Reading a nanobody interface on a transposase domain

The surface this nanobody covers combines a helix, rich in charged side chains with a few hydrophobic ones among them, and a neighbouring helix end and loop. It belongs to a transposase IS111A/IS1328/IS1533 N-terminal domain-containing protein from Campylobacteraceae. All structures and binding outcomes here are computed, with no experiment behind them.

Target: MDEILLKNSIILKKSQSVNLNELFKTRSYSCMLGVDLSSKNVIVFYRDAKSRFISKDALRLEEMSKVVIKQSGRVVKEKLFFYNSEICSKALNLLKQSGWKCFFVM

Starting binder: QVQLQESGGGLVQPGGSLRLSCAASGTIISENPFGWYRQAPGKERELVASIFISGDTDYAESVEGRFTISRDNVKNTLYLQMNSLKPEDTAMYYCRDLYTGSWGQGTQVTVSS

A model of the two together, with the target as the first chain:
């Protein structure tokens, strides 16, 4: 995860992994909470799956992020999503409308 | 304040079935993700099944195909239908509002011959 953040000009002063499996049964996602150089709280999701990301996946990502943010007690200012699959344009628009910054990675 | 009350546990023979219920107040079952957890003696509490706001569900590998999580939004109640029960399913079962982190009191399920 650190390399993909750096390649996209994202630097976190502090970060910690979130154990998503304590809350959700997912094999495709990893999650991190962190603080950027402007001292803003950031949540990062990485989806490692080759299946096409569709609107249902966008709704599920948003729901997972709300739970993680709520339980963290943080006021999160930035939501970052990294993916390595094809993505449906409707799904991408849903994420952007919900305040996500989305990054395709190889 | 969130209150969750489980019921429906008991003693059952291997291969049998039980349906657990979790009555909720102070939270709305259809507006938050919910989960069923279990804890066997001497083991960590583990997630068994979860249901998202959309109605999508996830299951632990050990129970997939045998257990079904569901909800009744009118009764504000979460369910766990447990079929083909095995001795290793013996545990205290808890419901949890995943958004608030609130736990129920638990209901005991014992599977023994």
């Amino acid at each position: 995860m650190d390399e993909i953040l750096l390649k996209n000009s994202i630097i976190l002063k502090k970060s910690q992994s979130v154990n998503l499996n304590e809350l959700f049964k997912t094999r495709s996602y990893s999650c991190m909470l962190g603080v950027d150089l402007s001292s803003k709280n950031v949540i990062v999701f990485y989806r490692d799956a080759k299946s096409r990301f569709i609107s249902k996946d966008a709704l599920r990502l948003e729901e997972m992020s709300k739970v993680v943010i709520k339980q963290s007690g943080r006021v999160v200012k930035e939501k970052l999503f990294f993916y390595n699959s094809e993505i449906c344009s409707k799904a991408l628009n849903l994420l952007k409308q919900s305040g996500w910054k989305c990054f395709f990675v190889m | 304040q969130v209150q969750l009350q489980e019921s429906g546990g008991g003693l059952v023979q291997p291969g049998g079935s039980l349906r657990l219920s979790c009555a909720a107040s102070g939270t709305i079952i259809s507006e938050n993700p919910f989960g069923w957890y279990r804890q066997a003696p001497g083991k960590e509490r583990e997630l068994v099944a979860s249901i998202f706001i959309s109605g999508d569900t996830d299951y632990a590998e050990s129970v997939e195909g045998r257990f079904t999580i569901s909800r009744d939004n009118v009764k504000n109640t979460l369910y766990l239908q447990m079929n083909s029960l095995k001795p290793e399913d013996t545990a205290m079962y808890y419901c949890r509002d995943l958004y608030t982190g609130s736990w129920g009191q638990g209901t005991q399920v014992t599977v023994s011959s």

Numbering runs sequentially along each chain, without an antibody scheme. Substitutions are always in the binder, and each mutant is built on and compared with the best design so far.

Is F52L with S54A, both in CDR2, an upgrade?

Prediction: No, a downgrade. Leucine meets the same target residues as phenylalanine, F24, R60 and E63, but may fill the space less well. Position 54 only grazes target E63 either way.

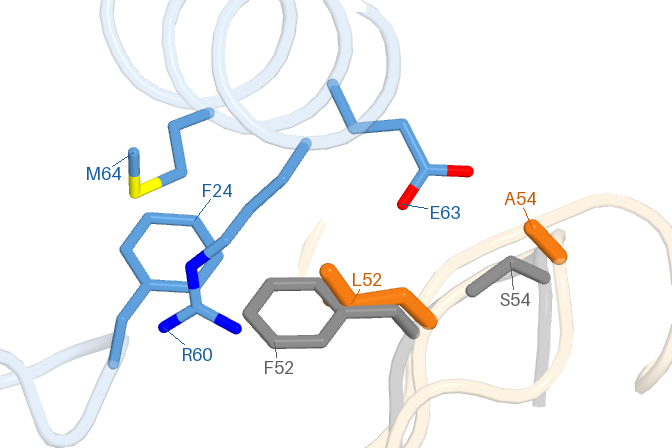
F52L and S54A near target F24, R60, E63 and M64, with old side chains gray, new ones orange and target residues blue. Here and below, any dashes link polar atoms that lie close in one sampled model; the text goes by what most predictions agree on, which may be fewer bonds.

In what direction, if any, would I29V in CDR1 with I53T in CDR2 move binding?

Prediction: Upward, and both are kept. Threonine retains the backbone hydrogen bond to target E63 and adds another, plausibly through its hydroxyl. Binder P33 also gains contact with target E63, and binder F52 with target M64. Position 29 makes no lasting contact, though its contribution cannot be separated.

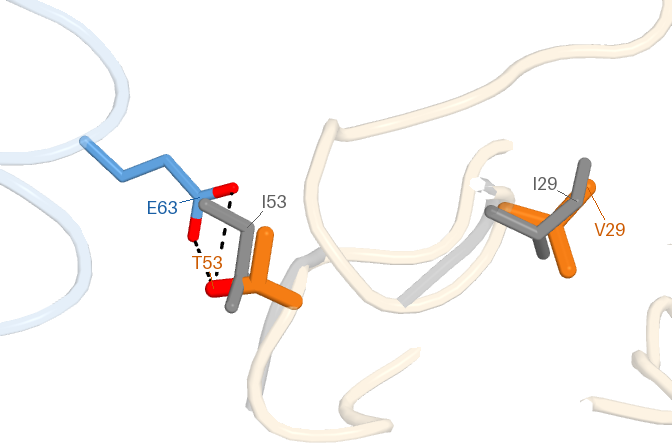
I53T and I29V, with target E63.

Is the CDR3 mutant R96Y a stronger or weaker binder than the best design so far?

Prediction: Much weaker. Arginine only brushes target E22, L23 and Q71. Tyrosine hydrogen-bonds to Q71, but the binder's framework L47 loses contact with target L23. Arginine may supply useful charge near E22 or support its own loop.

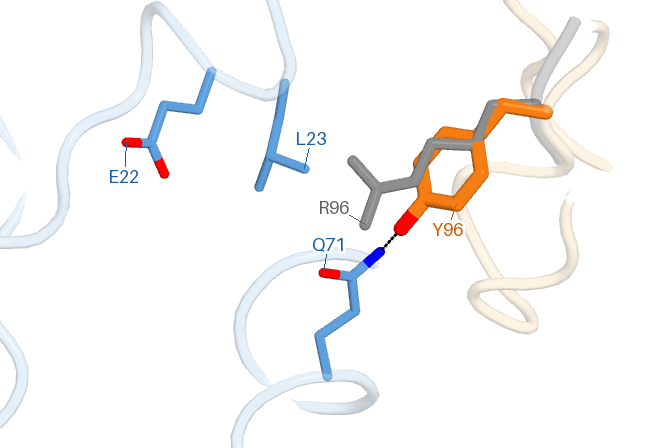
R96Y near target E22, L23 and Q71.

Suppose P33E in CDR1 and L98M in CDR3 were introduced. What would happen to binding?

Prediction: It would probably weaken sharply, with no reliable bound arrangement. Proline lay against target E63 and V67, and leucine's backbone bonded to target Q71. Glutamate beside E63 could be repelled, but either substitution may be responsible.

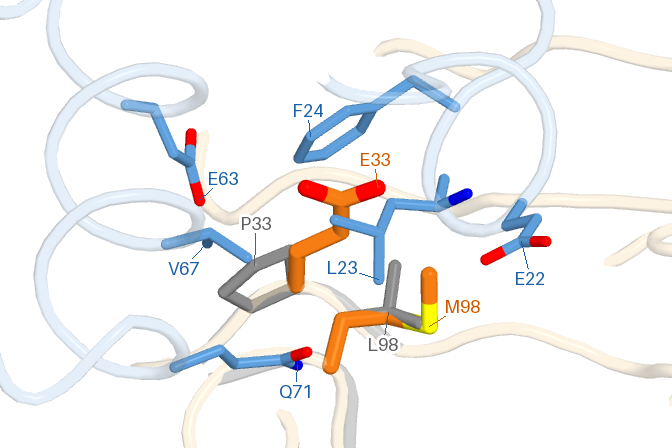
P33E and L98M overlaid on the earlier pose, near target L23, E63, V67 and Q71.

Is P33Y alone an upgrade?

Prediction: Yes, an upgrade, and it is carried forward. Tyrosine keeps contact with target V67, reaches F24 and hydrogen-bonds to the backbone of L23, suggesting room for a large ring with a polar tip. Binder L47 trades its contact with target L23 for a backbone hydrogen bond to K25, while binder D56 loses its salt bridge to target K56.

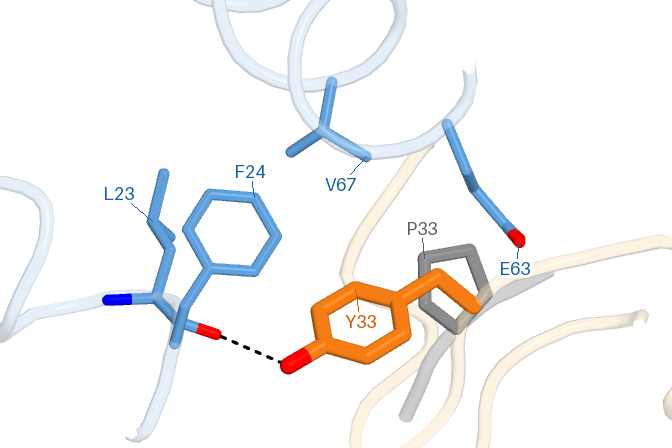
P33Y among target L23, F24, E63 and V67.

In what direction, if any, would F52L alone move binding?

Prediction: Steeply downward. Phenylalanine rests against target F24, R60, E63 and M64, whereas the leucine mutant cannot be placed with confidence. The broad, flat ring seems important for spanning this patch.

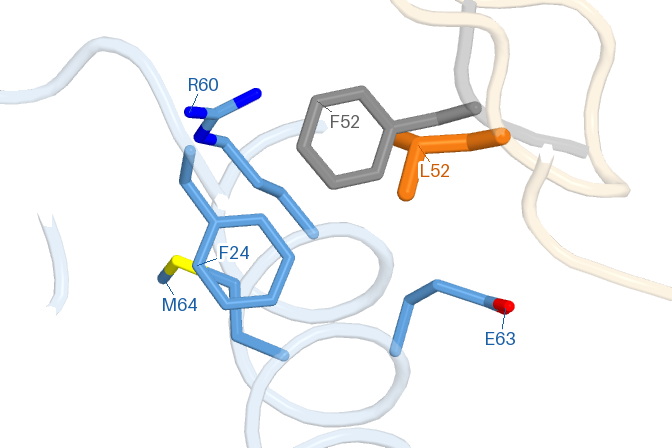
F52L beside target F24, R60, E63 and M64.

Is the mutant with S54D in CDR2 and T100N in CDR3 a stronger or weaker binder?

Prediction: Neither, about on par, so it is not kept. Position 54 still skims target E63, and asparagine comes just within reach of target K70. Both look peripheral. Binder D56 regains its salt bridge to target K56 without evident benefit.

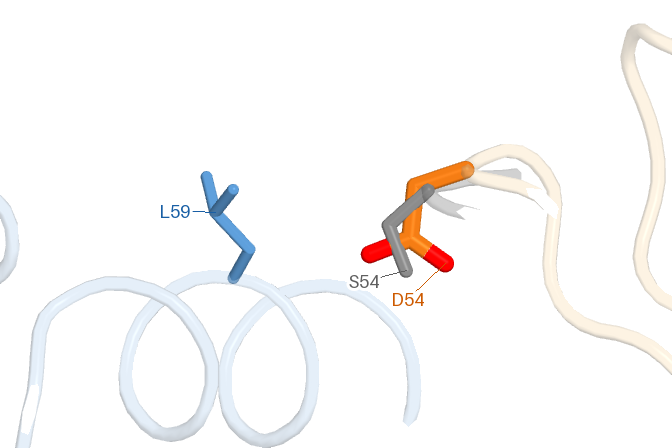
S54D with target L59.

Suppose L98T and T100L were introduced into CDR3. What would happen to binding?

Prediction: It would likely improve, and both are retained. Position 98 gives up packing against target L23 and its backbone bond to Q71, now only brushing L23 and V67. Position 100 goes from no stable contact to grazing target K70. These contacts do not explain the gain.

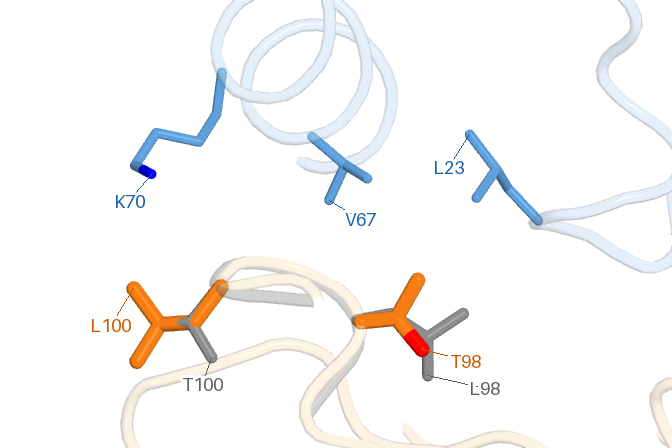
L98T and T100L near target L23, V67 and K70.

Is D56Y in CDR2 with R96V an upgrade?

Prediction: No, a large downgrade. Position 56 leaves target K56 to pack against and hydrogen-bond with R60, while valine loses arginine's light contacts. Removing either charge could be costly.

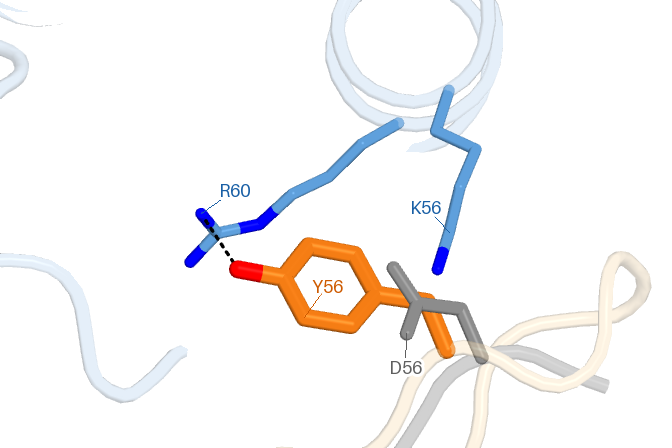
D56Y near target K56 and R60.

In what direction, if any, would D56W with Y99F in CDR3 move binding?

Prediction: Far downward. Tryptophan touches target L59 as well as K56, but offers the lysine no opposite charge. Position 99, lacking its hydroxyl, shifts from target K66, V67 and K70 to K70 and Q71. Either change could matter.

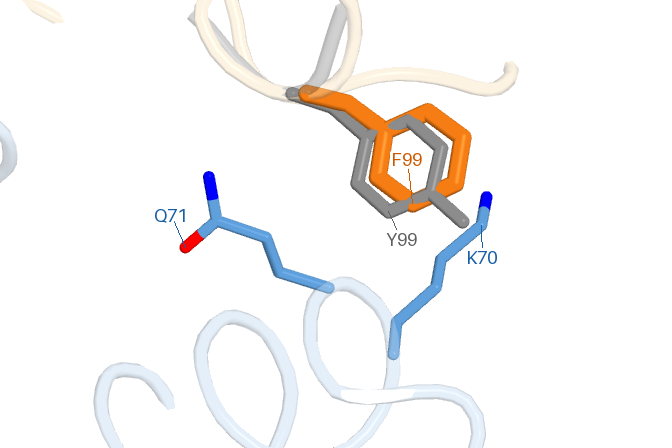
Y99F near target K70 and Q71, with the old binder overlaid on the new pose.

Is the CDR2 mutant D56G with D58A a stronger or weaker binder?

Prediction: Much weaker, with no dependable placement. One aspartate lay against target K56 and the other formed a salt bridge with target R60. Together they probably complement this positive patch, and glycine may also loosen the loop.

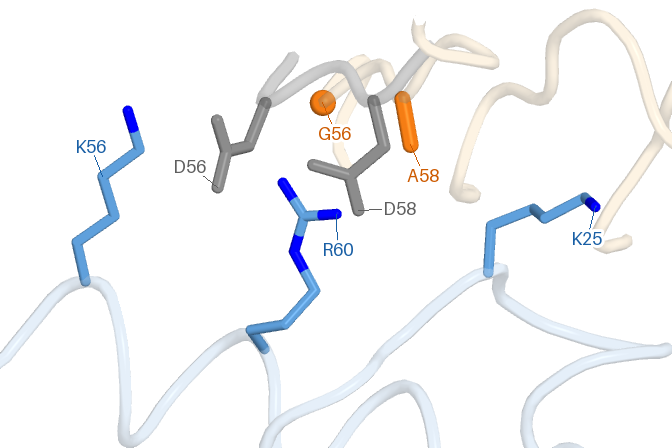
D56G and D58A near target K25, K56 and R60.

Suppose T98D were introduced. What would happen to binding?

Prediction: It would probably weaken greatly, leaving the bound position uncertain. Threonine sits just beside target L23 and V67, hydrophobic neighbours that would poorly compensate a carboxylate for shedding water.

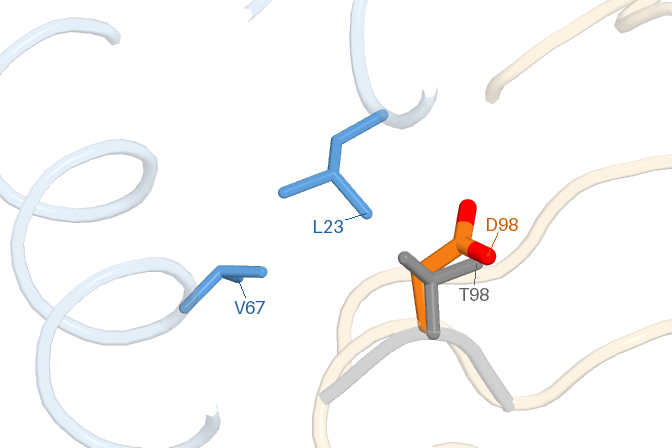
T98D overlaid on the earlier pose, near target L23 and V67.

Is T53R an upgrade?

Prediction: No, a severe downgrade. Arginine keeps the backbone bond and packing with target E63 but loses threonine's extra hydrogen bond. It also brings positive charge close to target K66, which probably repels it.

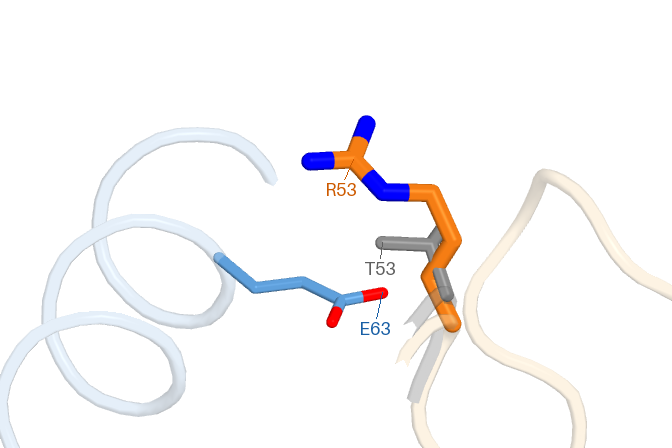
T53R beside target E63.

In what direction, if any, would F52I with Y99D move binding?

Prediction: Sharply downward, and no convincing complex emerges. Two rings disappear, one from the patch around target F24 and M64, the other from target K66, V67 and K70. Aspartate's attraction to the lysines apparently cannot make up for the combined loss.

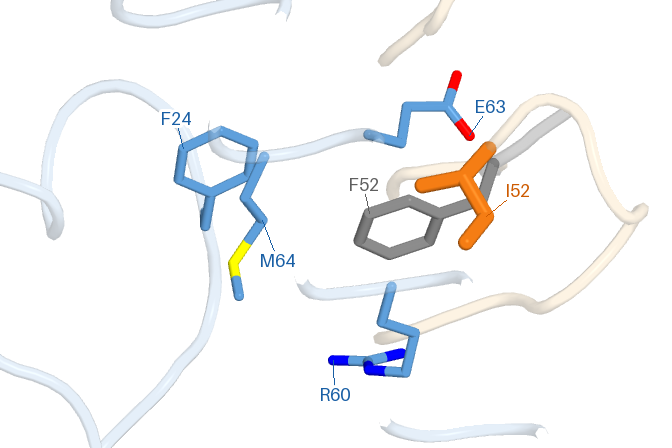
F52I overlaid on the earlier pose, near target F24, R60, E63 and M64.

Is F52W with L100K a stronger or weaker binder?

Prediction: Much weaker, although the contacts are unchanged: tryptophan meets target F24, R60, E63 and M64, and lysine grazes target K70. The larger ring might fit awkwardly, or the two lysines might repel.

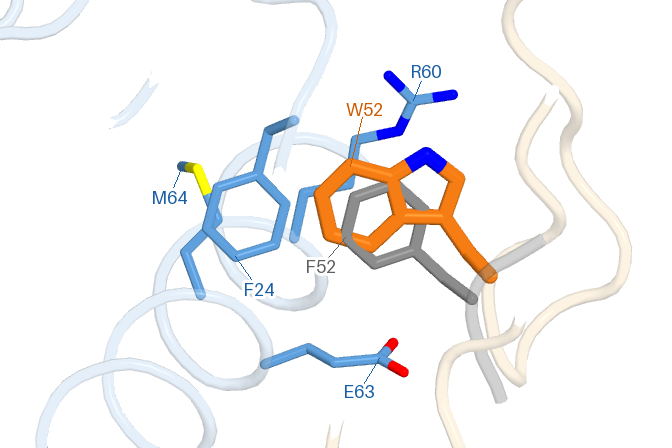
F52W among target F24, R60, E63 and M64.

Suppose Y33K were introduced. What would happen to binding?

Prediction: It would probably fall steeply, with no trustworthy pose. Tyrosine bonded to the backbone of target L23 and nestled against F24, E63 and V67. Despite the nearby glutamate, a flexible, charged chain seems a poor replacement.

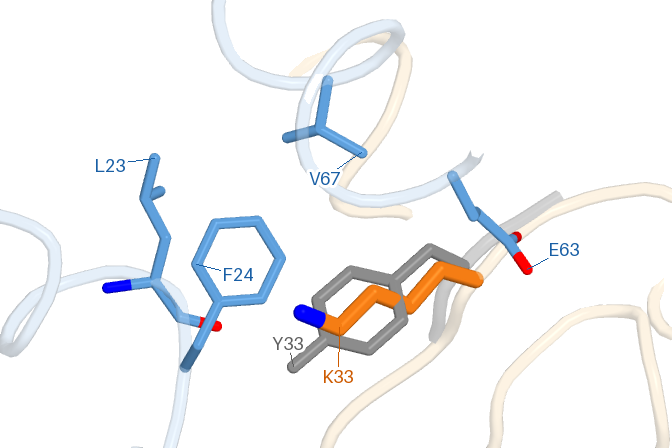
Y33K overlaid on the earlier pose, near target L23, F24, E63 and V67.

Is F52L an upgrade now that the binder carries T98 and L100?

Prediction: No, again a large downgrade. The ring's packing against target F24, R60, E63 and M64 gives way to an uncertain placement, so the revised CDR3 does not rescue leucine.

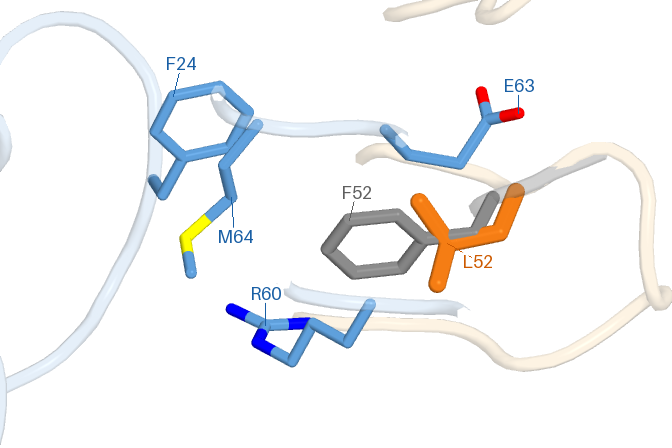
F52L near target F24, R60, E63 and M64.

In what direction, if any, would D56W with R96I move binding?

Prediction: Far downward. Tryptophan adds target L59 to its K56 contact, while isoleucine loses arginine's light contacts. Binder E31 and N32 gain hydrogen bonds to target K70, but binder F52 exchanges target R60 for V67, and binder T53 loses both bonds to target E63. The shift seems to sacrifice more useful interactions than it creates.

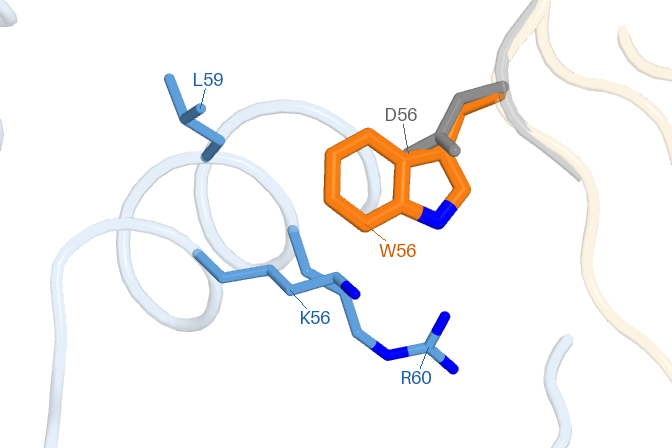
D56W near target K56, L59 and R60, with the old binder overlaid on the new pose.

The best design overall carries I29V, P33Y, I53T, L98T and T100L. It is predicted to bind far better than the start, with a confidently modelled interface.

Final binder: QVQLQESGGGLVQPGGSLRLSCAASGTIVSENYFGWYRQAPGKERELVASIFTSGDTDYAESVEGRFTISRDNVKNTLYLQMNSLKPEDTAMYYCRDTYLGSWGQGTQVTVSS

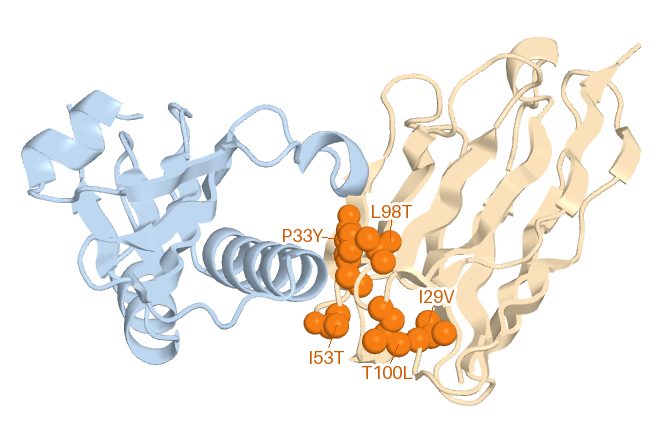
The final complex, with the target pale blue, the binder pale orange and side chains that differ from the start as orange spheres.

The predictions favor two binder rings at the centre: tyrosine at 33, reaching target F24, V67 and the L23 backbone, and phenylalanine at 52, covering target F24, R60, E63 and M64. Position 53 suits a small hydrogen-bonding side chain facing target E63. Binder framework residues Y37 and L47, never varied, hold the target's E22 to K25 stretch.

Around this centre, the predictions favor keeping binder R96 and, on evidence from paired substitutions only, aspartates at 56 and 58 facing target K56 and R60, tyrosine at 99 along target K66, V67 and K70, and threonine at 98 with leucine at 100. They argue against charge at binder position 33, aspartate at 98, arginine at 53 and aliphatic replacements for the ring at 52.